Researcher: How can an antibody grip a surface where carboxylates and arginines, costly to pull out of water, surround small hydrophobic patches? That is the problem at this site on ribose 1,5-bisphosphate phosphokinase PhnN.

The target sequence: MFSASIERAQNEAPFPIRQGVFVAVAGPSGGGKDSVMAYARERLGNLAGEIVFARRIITRPFAPGGEEHDTRDVPTFEREEAAGAFALSWRANGLCYALPAALDEEMRSGGVVVANVSRAIIPALGERYAHIFPVIVTAPRGVLAERLSRRGRETRDEVLSRLARSEAGELDVPGALVIDNSGPLEQAGERFLEALRKAAAWSDVCDMV

The starting Fv: VH: EVQLQQSGAELVKPGASVKLSCTASGFTSTKHLMHWVKQRPEQGLEWIGRINPRSGDTKYDPKFQGKATITADTSSNSAYLQLSSLTSEDTAVYYCSRGSALGGIRYWGQGTLVTVSA VL: DIQMTQSPSSLSASLGGKVTITCKASQDVFSFLAWYQHKPGKGPRLLIHYADNLQPGIPSRFSGSGSGRDYSFSISNLEPEDIATYYCLQENYIWTFGGGTKLEIK

Modelled complex:
Amino acid sequence: MFSASIERAQNEAPFPIRQGVFVAVAGPSGGGKDSVMAYARERLGNLAGEIVFARRIITRPFAPGGEEHDTRDVPTFEREEAAGAFALSWRANGLCYALPAALDEEMRSGGVVVANVSRAIIPALGERYAHIFPVIVTAPRGVLAERLSRRGRETRDEVLSRLARSEAGELDVPGALVIDNSGPLEQAGERFLEALRKAAAWSDVCDMV
Amino acid sequence: EVQLQQSGAELVKPGASVKLSCTASGFTSTKHLMHWVKQRPEQGLEWIGRINPRSGDTKYDPKFQGKATITADTSSNSAYLQLSSLTSEDTAVYYCSRGSALGGIRYWGQGTLVTVSA
Amino acid sequence: DIQMTQSPSSLSASLGGKVTITCKASQDVFSFLAWYQHKPGKGPRLLIHYADNLQPGIPSRFSGSGSGRDYSFSISNLEPEDIATYYCLQENYIWTFGGGTKLEIK
Repeated sequence: MFSASIERAQNEAPFPIRQGVFVAVAGPSGGGKDSVMAYARERLGNLAGEIVFARRIITRPFAPGGEEHDTRDVPTFEREEAAGAFALSWRANGLCYALPAALDEEMRSGGVVVANVSRAIIPALGERYAHIFPVIVTAPRGVLAERLSRRGRETRDEVLSRLARSEAGELDVPGALVIDNSGPLEQAGERFLEALRKAAAWSDVCDMV
Repeated sequence: EVQLQQSGAELVKPGASVKLSCTASGFTSTKHLMHWVKQRPEQGLEWIGRINPRSGDTKYDPKFQGKATITADTSSNSAYLQLSSLTSEDTAVYYCSRGSALGGIRYWGQGTLVTVSA
Repeated sequence: DIQMTQSPSSLSASLGGKVTITCKASQDVFSFLAWYQHKPGKGPRLLIHYADNLQPGIPSRFSGSGSGRDYSFSISNLEPEDIATYYCLQENYIWTFGGGTKLEIK
């Protein structure tokens, strides 16, 4: 018997994983990332077998109407992190976030993985996956401020000041596709669908270089 | 329409080898991994292993190491399962499968019965 | 090496009733958990992927739930066509099926 657990890693390529394309969807609050992603997910057509929309793991409790995600308490999250269960983990705004390591197998199969991520973690994703397709879903500052001021206690001008400070500190993402979502959802949604078609085409050939 | 067509039933003697095939049609690419699964009537479903048809990389359940060899031929869009040193424990239906569980796309072949009988 | 403990191994229930099947993983599978129906002479049929996502064309009386290590699958308003063996499958690691649950309808 050698039902030894050695294995199977013997046939895997080292990091970064050269197969597949990771579509990293980022952008400010109020930009409509989830709506644009949902629009595209419903309209994949022939691409449905190649494109996977991943859930994040977050230490925030699930809220109706919000993003679908897997929830963990912090002690459980930290135990899983120490055990190597995540492809990537990060902290923001007092919460812990992760993408599960099982996405590696989806990438190794040559597929396209789509996930909502912070701009800040895109460089770390590039250490794990060779081919990242960054997409920034955003709107003009005034549109963002209008959308965000409807949600909370801040005035439109207070939101504008916060957005300006936030934008000044944000990581530049060279080569990102920027999608303006200030108009009808269908316009931004179709642009994102076209980006997914390009990602799928890229995923067909990217591991051959 | 997407299909996985498996080769026909096999009746083989103990100690022999058999090679089963699974041919994909209607898929737009060779991106998805090809998996093989064993089903014995009273043993349930057991994963044997999988292959990345683009790279040839394989993984196996340790129970099948040395028993099973999975290969692929991208030109014919096929994957193969070779079973060696057959015993009565290898009598089963063998399924191939392709797709992505996370994306909700998973196709299965119709199954190939292998009967190992003296 | 991950183990999936599926319970119960068999069930008998009445038409129109509800049954629940559970799977417990030896470690977290991060909702990479699928539920399959398997009938003699046919290939496995995917019902639910990613723990709770119902496949297109599968009746809404099938449902899944759970996270972490603990997952449940339910069939409500049982119909005769539901006679089958049901399996969970974890896909976070190398695949592991649960032991199966044979459903009979009296």

Modeller: It needs to match both charge and shape. Every structure and binding effect here comes from computation rather than experiment. Binder residues carry HC or LC, for heavy or light chain, and unprefixed residues are the target's. Numbering runs sequentially along each chain, without an antibody scheme.

Researcher: Take HC S29R + HC R54L + HC T58V. Originally, HC Ser29 grazes Glu50, HC Thr58 makes no lasting contact, and HC Arg54 bonds to Asp207 and the Asp204 backbone. Is this mutant predicted to bind better, worse, or the same as its parent, the starting design?

Modeller: Far worse, with no reliable pose. Losing the Asp207 salt bridge may contribute, but the mutations are not separated.

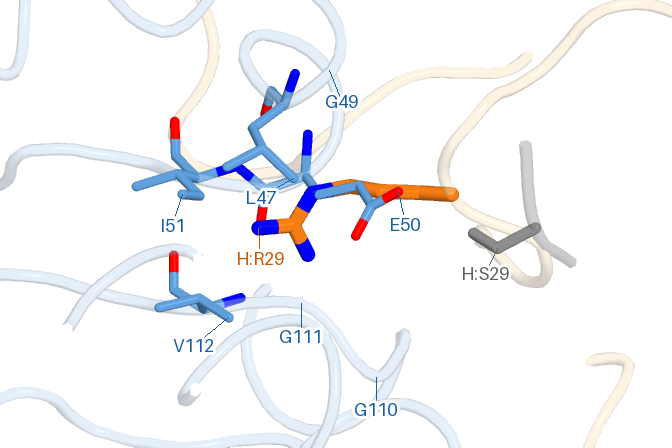
HC S29R overlaid on the parent's pose near Gly49 and Glu50, with the old side chain gray, the new one orange and target residues blue. In every panel, a dashed line is a polar contact in that particular model; a bond that most other predictions lack is treated as absent in the text.

Researcher: HC Lys31 pairs with Glu50 and Asp204, LC Glu91 brushes Ala102, and LC Trp95 has no steady partner. Any binding benefit from HC K31R + LC E91G + LC W95Y?

Modeller: Yes, a predicted benefit, and this becomes the parent. HC Arg31 keeps both salt bridges, LC Gly91 makes no stable contact, and LC Tyr95 just reaches Glu105. The pose shifts, and HC Ser29 gains a hydrogen bond to Asp204. Removing a carboxylate near an acidic surface may help, though no single mutation can take credit.

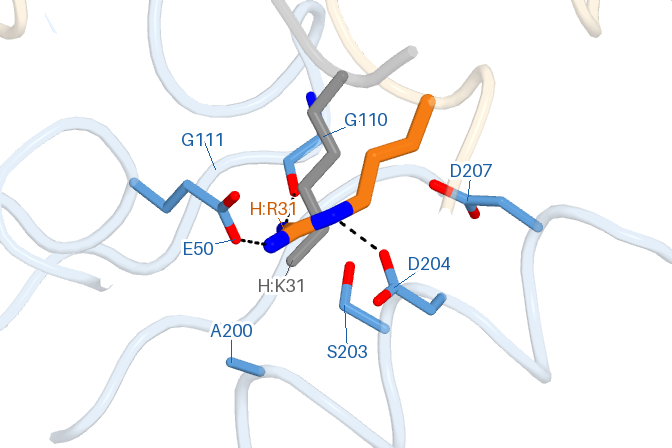
HC K31R beside Glu50, Gly110 and Asp204.

Researcher: HC Leu33 rests on Ser109, and LC Asn92 skims Ala102. Is predicted binding worse or better with HC L33F + LC N92Y?

Modeller: Better, and both carry forward. HC Phe33 spreads across Glu105, Arg108 and Ser109, while LC Tyr92 lies against Ala102 and hydrogen-bonds to the Ala85 backbone. The rings probably cover more surface, since even charged residues offer carbon stems to lean on.

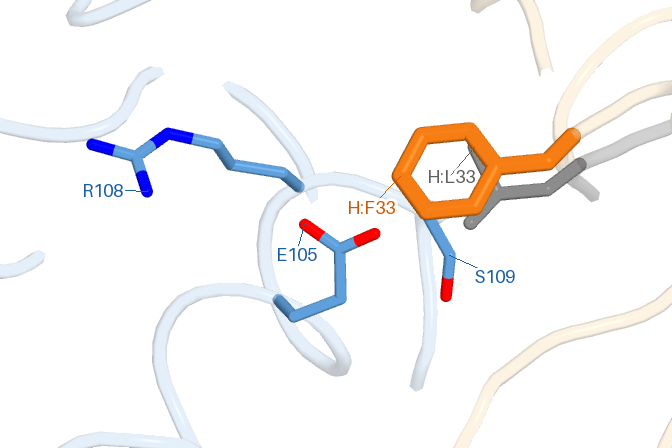
HC L33F beside Glu105, Arg108 and Ser109.

Researcher: HC Arg50 forms a salt bridge with Glu105, and LC Asp28 forms one with Arg72 while sitting near the like-charged Glu80. How does HC R50S + LC D28N compare with the parent?

Modeller: It is predicted to bind worse, so the parent stays. LC Asn28 hydrogen-bonds to Glu80, but both salt bridges vanish and the pose shifts. Those losses seem to outweigh any relief from repulsion.

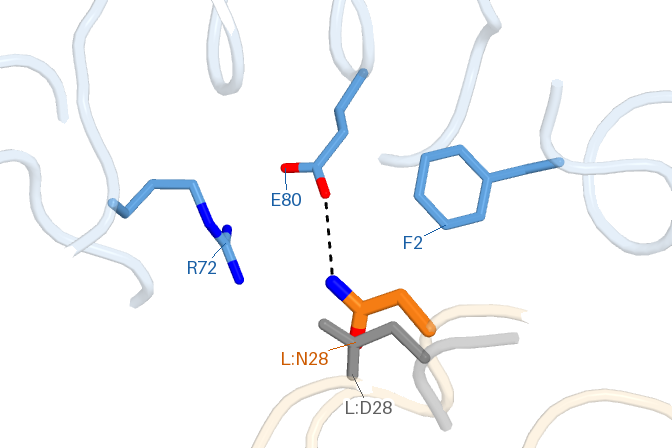
LC D28N with Phe2, Arg72 and Glu80.

Researcher: In the parent, HC Phe33 covers Glu105, Arg108 and Ser109, and LC Tyr95 now hydrogen-bonds to Glu105. Any benefit from HC F33N + LC Y95H?

Modeller: None. It's a predicted liability. HC Asn33 only grazes Ser109, LC His95 loses contact, and the salt bridge from HC Lys59 to Glu105 goes too. The smaller side chains probably leave this helix poorly covered.

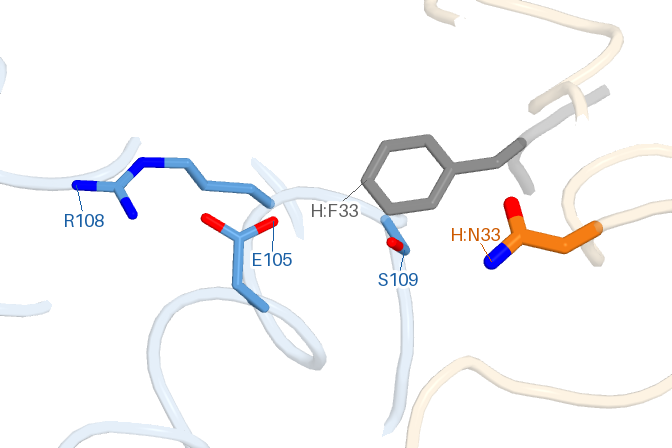
HC F33N beside Glu105, Arg108 and Ser109.

Researcher: HC Ser100 hydrogen-bonds to Glu106, and LC Asn53 to Arg41. LC Tyr50 lies along Val52, Ala54 and Arg55, bonding to the Arg55 backbone. Is modelled binding worse or better with HC S100R + LC Y50F + LC N53E?

Modeller: Far worse, despite new salt bridges from HC Arg100 to Glu106 and from LC Glu53 to Arg41 and Arg55. The pose shifts, LC Phe50 lacks the bonding hydroxyl, and HC Phe33 leaves Glu105 and Arg108. The added charge pairs apparently come at the expense of the existing fit.

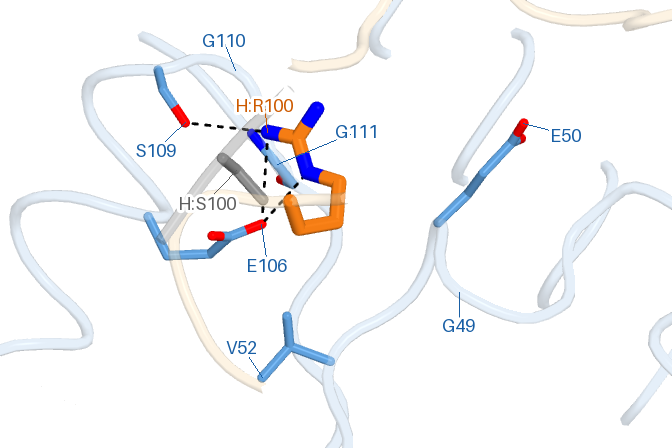
HC S100R among Glu50, Val52, Glu106 and Ser109.

Researcher: HC Ser29 bonds to Asp204, and LC Tyr50 spans Val52 to Arg55. Is HC S29G + LC Y50M better, worse, or the same as the parent?

Modeller: Much worse in predicted binding. HC Gly29 has no stable contact, and LC Met50 holds only Val52. Each mutation removes a hydrogen-bonding hydroxyl, which plausibly contributes.

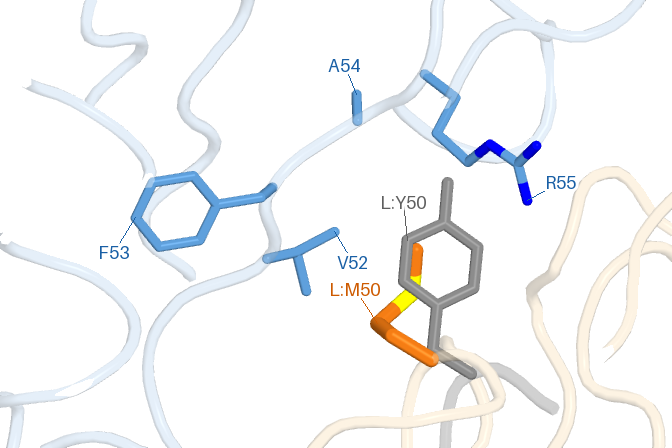
LC Y50M alongside Val52, Ala54 and Arg55.

Researcher: Those same two positions change along with LC Asp52, which pairs with Arg55 near Glu68. Any benefit from HC S29H + LC Y50W + LC D52Y?

Modeller: None. It's a large predicted liability, and no dependable pose emerges. Crowding by bigger rings and loss of the salt bridge are possibilities only.

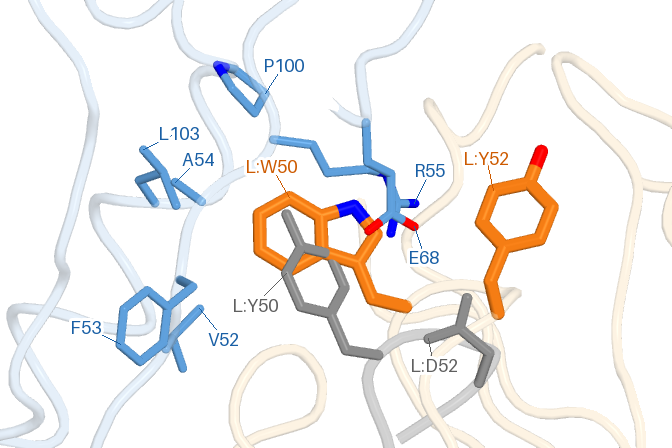
LC Y50W + LC D52Y near Val52, Arg55 and Glu68.

Researcher: HC Arg50 and LC Tyr95 both hold Glu105. Is computed binding worse or better with HC R50H + LC Y95N?

Modeller: Far worse. HC His50 manages a hydrogen bond to Glu105, but LC Asn95 loses touch and the pose moves. A mostly neutral histidine is probably a poor substitute for arginine against this carboxylate, especially with the tyrosine gone.

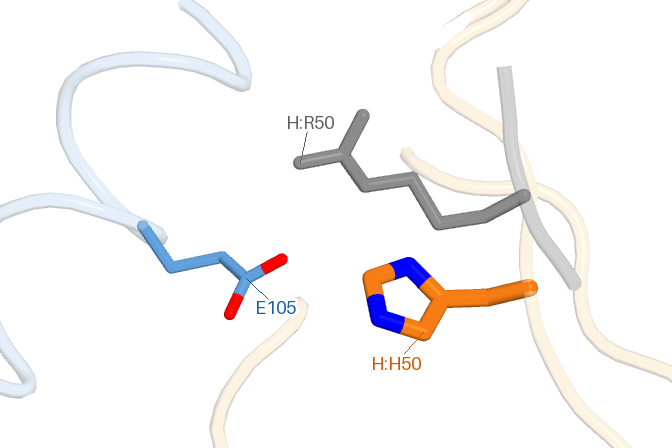
HC R50H next to Glu105.

Researcher: LC Ser31 brushes Arg55, whose backbone bonds to LC Tyr50. How does LC S31G + LC Y50H compare with the parent?

Modeller: Predicted binding is worse. LC Gly31 still brushes Arg55, but LC His50 merely grazes Val52, and LC Tyr95 lets go of Glu105. Histidine may be too short to reproduce tyrosine's packing and bonding.

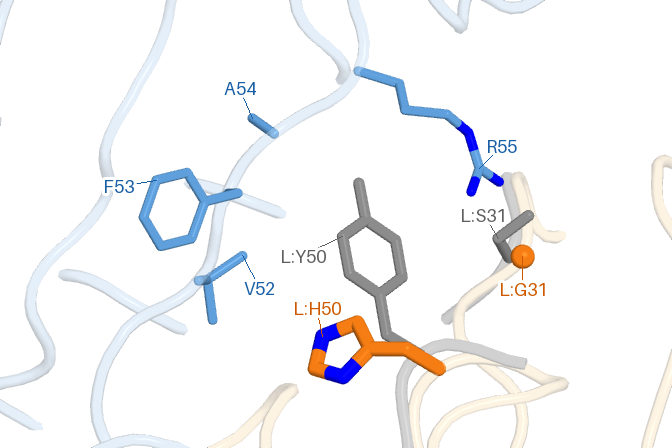
LC S31G + LC Y50H near Val52, Ala54 and Arg55.

Researcher: HC Ser29 bonds to Asp204, HC Arg106 skims Asn46 and Gly49, and LC Tyr92 engages Ala102 and the Ala85 backbone. Any benefit from HC S29A + HC R106S + LC Y92W?

Modeller: None. Expected binding falls sharply. Two bonding hydroxyls disappear, but without a trustworthy pose the contacts cannot settle the cause.

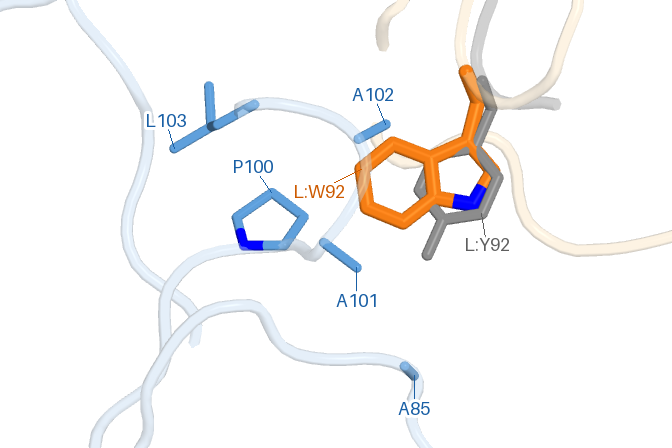
LC Y92W overlaid on the parent's pose near Ala85 and Ala102.

Researcher: LC Tyr50 lies against Val52, Ala54 and Arg55, and LC Tyr95 against Glu105. Is predicted binding worse or better with LC Y50R + LC Y95R?

Modeller: Far worse, and the binder's placement is uncertain. Both rings are lost, and LC Arg50 might also be repelled by the target's Arg55.

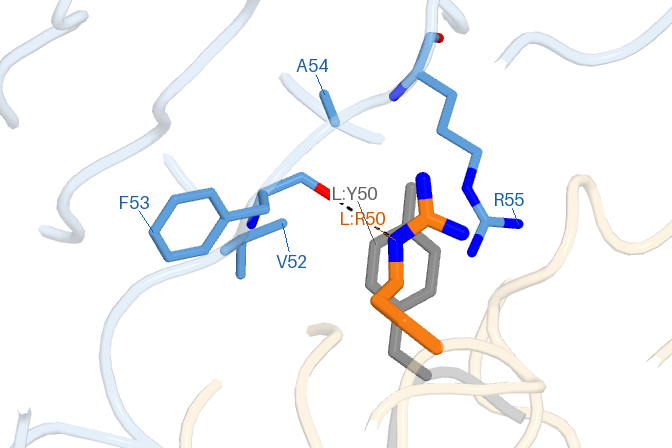
LC Y50R alongside Val52, Ala54 and Arg55.

Researcher: HC Arg31 bridges Glu50 and Asp204, and the HC Gly103 backbone bonds to Glu106. Is HC R31K + HC G103L better, worse, or the same as the parent?

Modeller: Better in predicted binding, so it becomes the parent. The restored HC Lys31 keeps both salt bridges, and HC Leu103 settles against Glu50 and Val52. That added packing is a plausible reason, although the leucine is never tested alone.

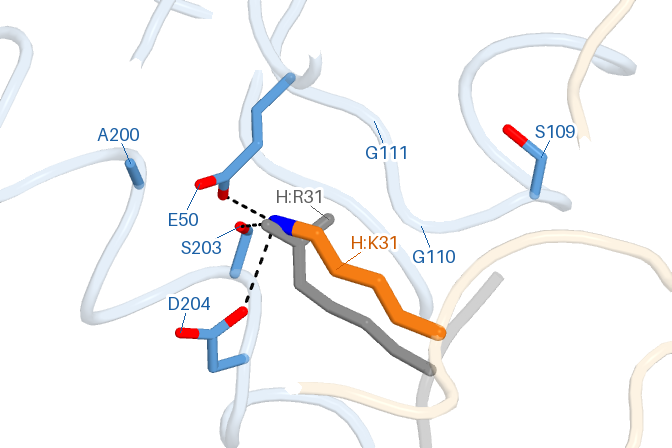
HC R31K among Glu50, Ser203 and Asp204.

Researcher: HC Phe33 covers Glu105, Arg108 and Ser109, while LC Tyr93 rests on Ser3, Ile6 and Glu7. Any benefit from HC F33D + LC Y93M?

Modeller: None. It's a predicted liability. HC Asp33 still meets Ser109 but puts negative charge beside Glu105, and LC Met93 finds no steady partner. Repulsion and lost aromatic packing probably both matter.

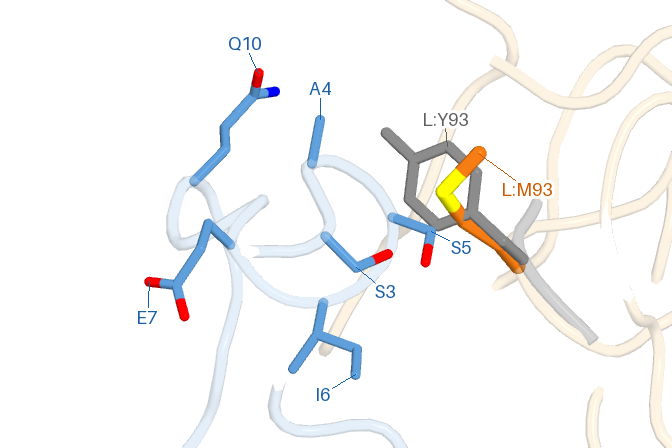
LC Y93M near Ser3, Ile6 and Glu7.

Researcher: HC Lys31 pairs with Glu50 and Asp204, and LC Ser31 lightly contacts Arg55 and Asp70. Is modelled binding worse or better with HC K31Q + LC S31K?

Modeller: Far worse, with no reliable pose to inspect. Glutamine cannot form those salt bridges, and a lysine near Arg55 may be unwelcome.

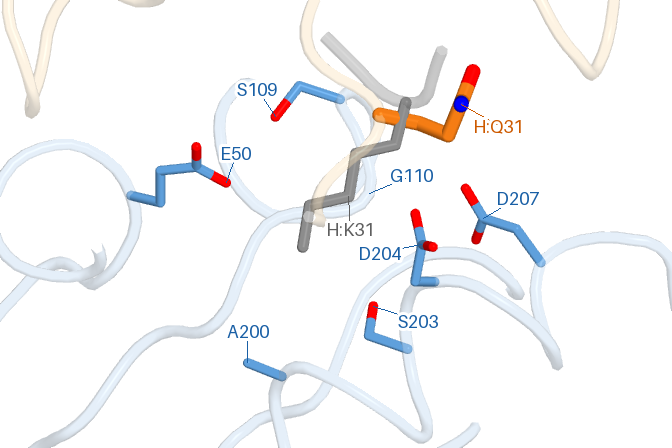
HC K31Q with Glu50, Ser203 and Asp204.

Researcher: The HC Ala101 backbone bonds to Glu106, and LC Phe30 nestles among Phe2, Ile57, Arg72, Glu80, Phe86 and Pro100. How does HC A101E + LC F30K compare with the parent?

Modeller: It is predicted to bind far worse, in a different pose. LC Lys30 makes no lasting contact, and HC Glu101 lands by Asn46, Leu47 and the like-charged Glu50. Lysine probably suits the largely hydrophobic pocket poorly, and the extra acid may add repulsion.

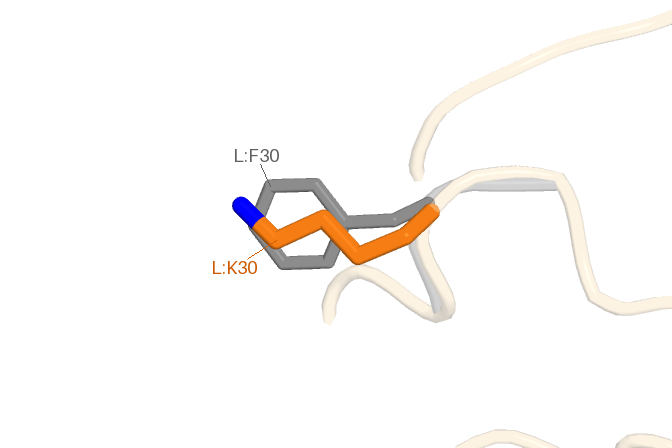
LC F30K with the parent overlaid on the new pose and no target residue near enough to draw.

Researcher: Which design comes out best overall?

Modeller: The one carrying HC L33F + HC G103L + LC E91G + LC N92Y + LC W95Y. Its interface is confidently modelled, and its predicted binding is far better than the starting design's.

Its sequence: VH: EVQLQQSGAELVKPGASVKLSCTASGFTSTKHFMHWVKQRPEQGLEWIGRINPRSGDTKYDPKFQGKATITADTSSNSAYLQLSSLTSEDTAVYYCSRGSALLGIRYWGQGTLVTVSA VL: DIQMTQSPSSLSASLGGKVTITCKASQDVFSFLAWYQHKPGKGPRLLIHYADNLQPGIPSRFSGSGSGRDYSFSISNLEPEDIATYYCLQGYYIYTFGGGTKLEIK

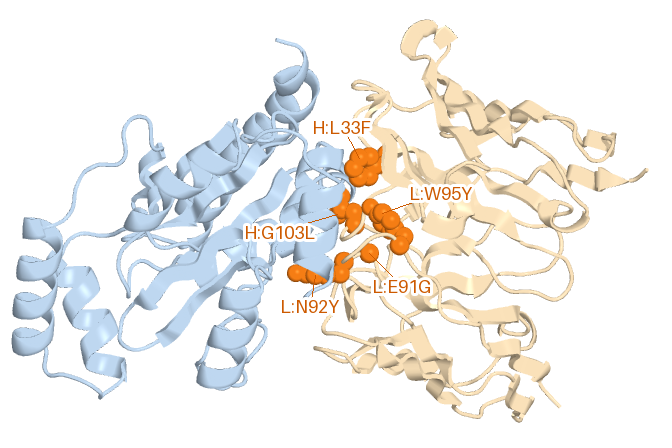
The final complex, with the target pale blue, the binder pale orange and side chains that differ from the start as orange spheres.

Researcher: What does this target want from a binder?

Modeller: The mutations come in groups, so individual preferences are inferences. The predictions favor positive charge facing the target's acids: lysine or arginine at HC position 31 for Glu50 and Asp204, HC Arg50 and HC Lys59 for Glu105, and HC Arg54 for Asp207. Small hydroxyl side chains suit HC positions 29 and 100, facing Asp204 and Glu106.

For packing, they favor LC Phe30 in the pocket by Phe86, HC Phe33 and LC Tyr93 against helices, and HC Leu102 and HC Leu103 on Val52. Tyrosines at LC positions 50, 92 and 95 combine packing with hydrogen bonds to the Arg55 backbone, the Ala85 backbone and Glu105, respectively. Every mutant replacing LC Tyr50 is predicted to bind worse.

The predictions argue against removing established salt bridges or bonding hydroxyls, swapping well-seated rings for small polar or charged side chains, and adding charge pairs that disturb the surrounding fit.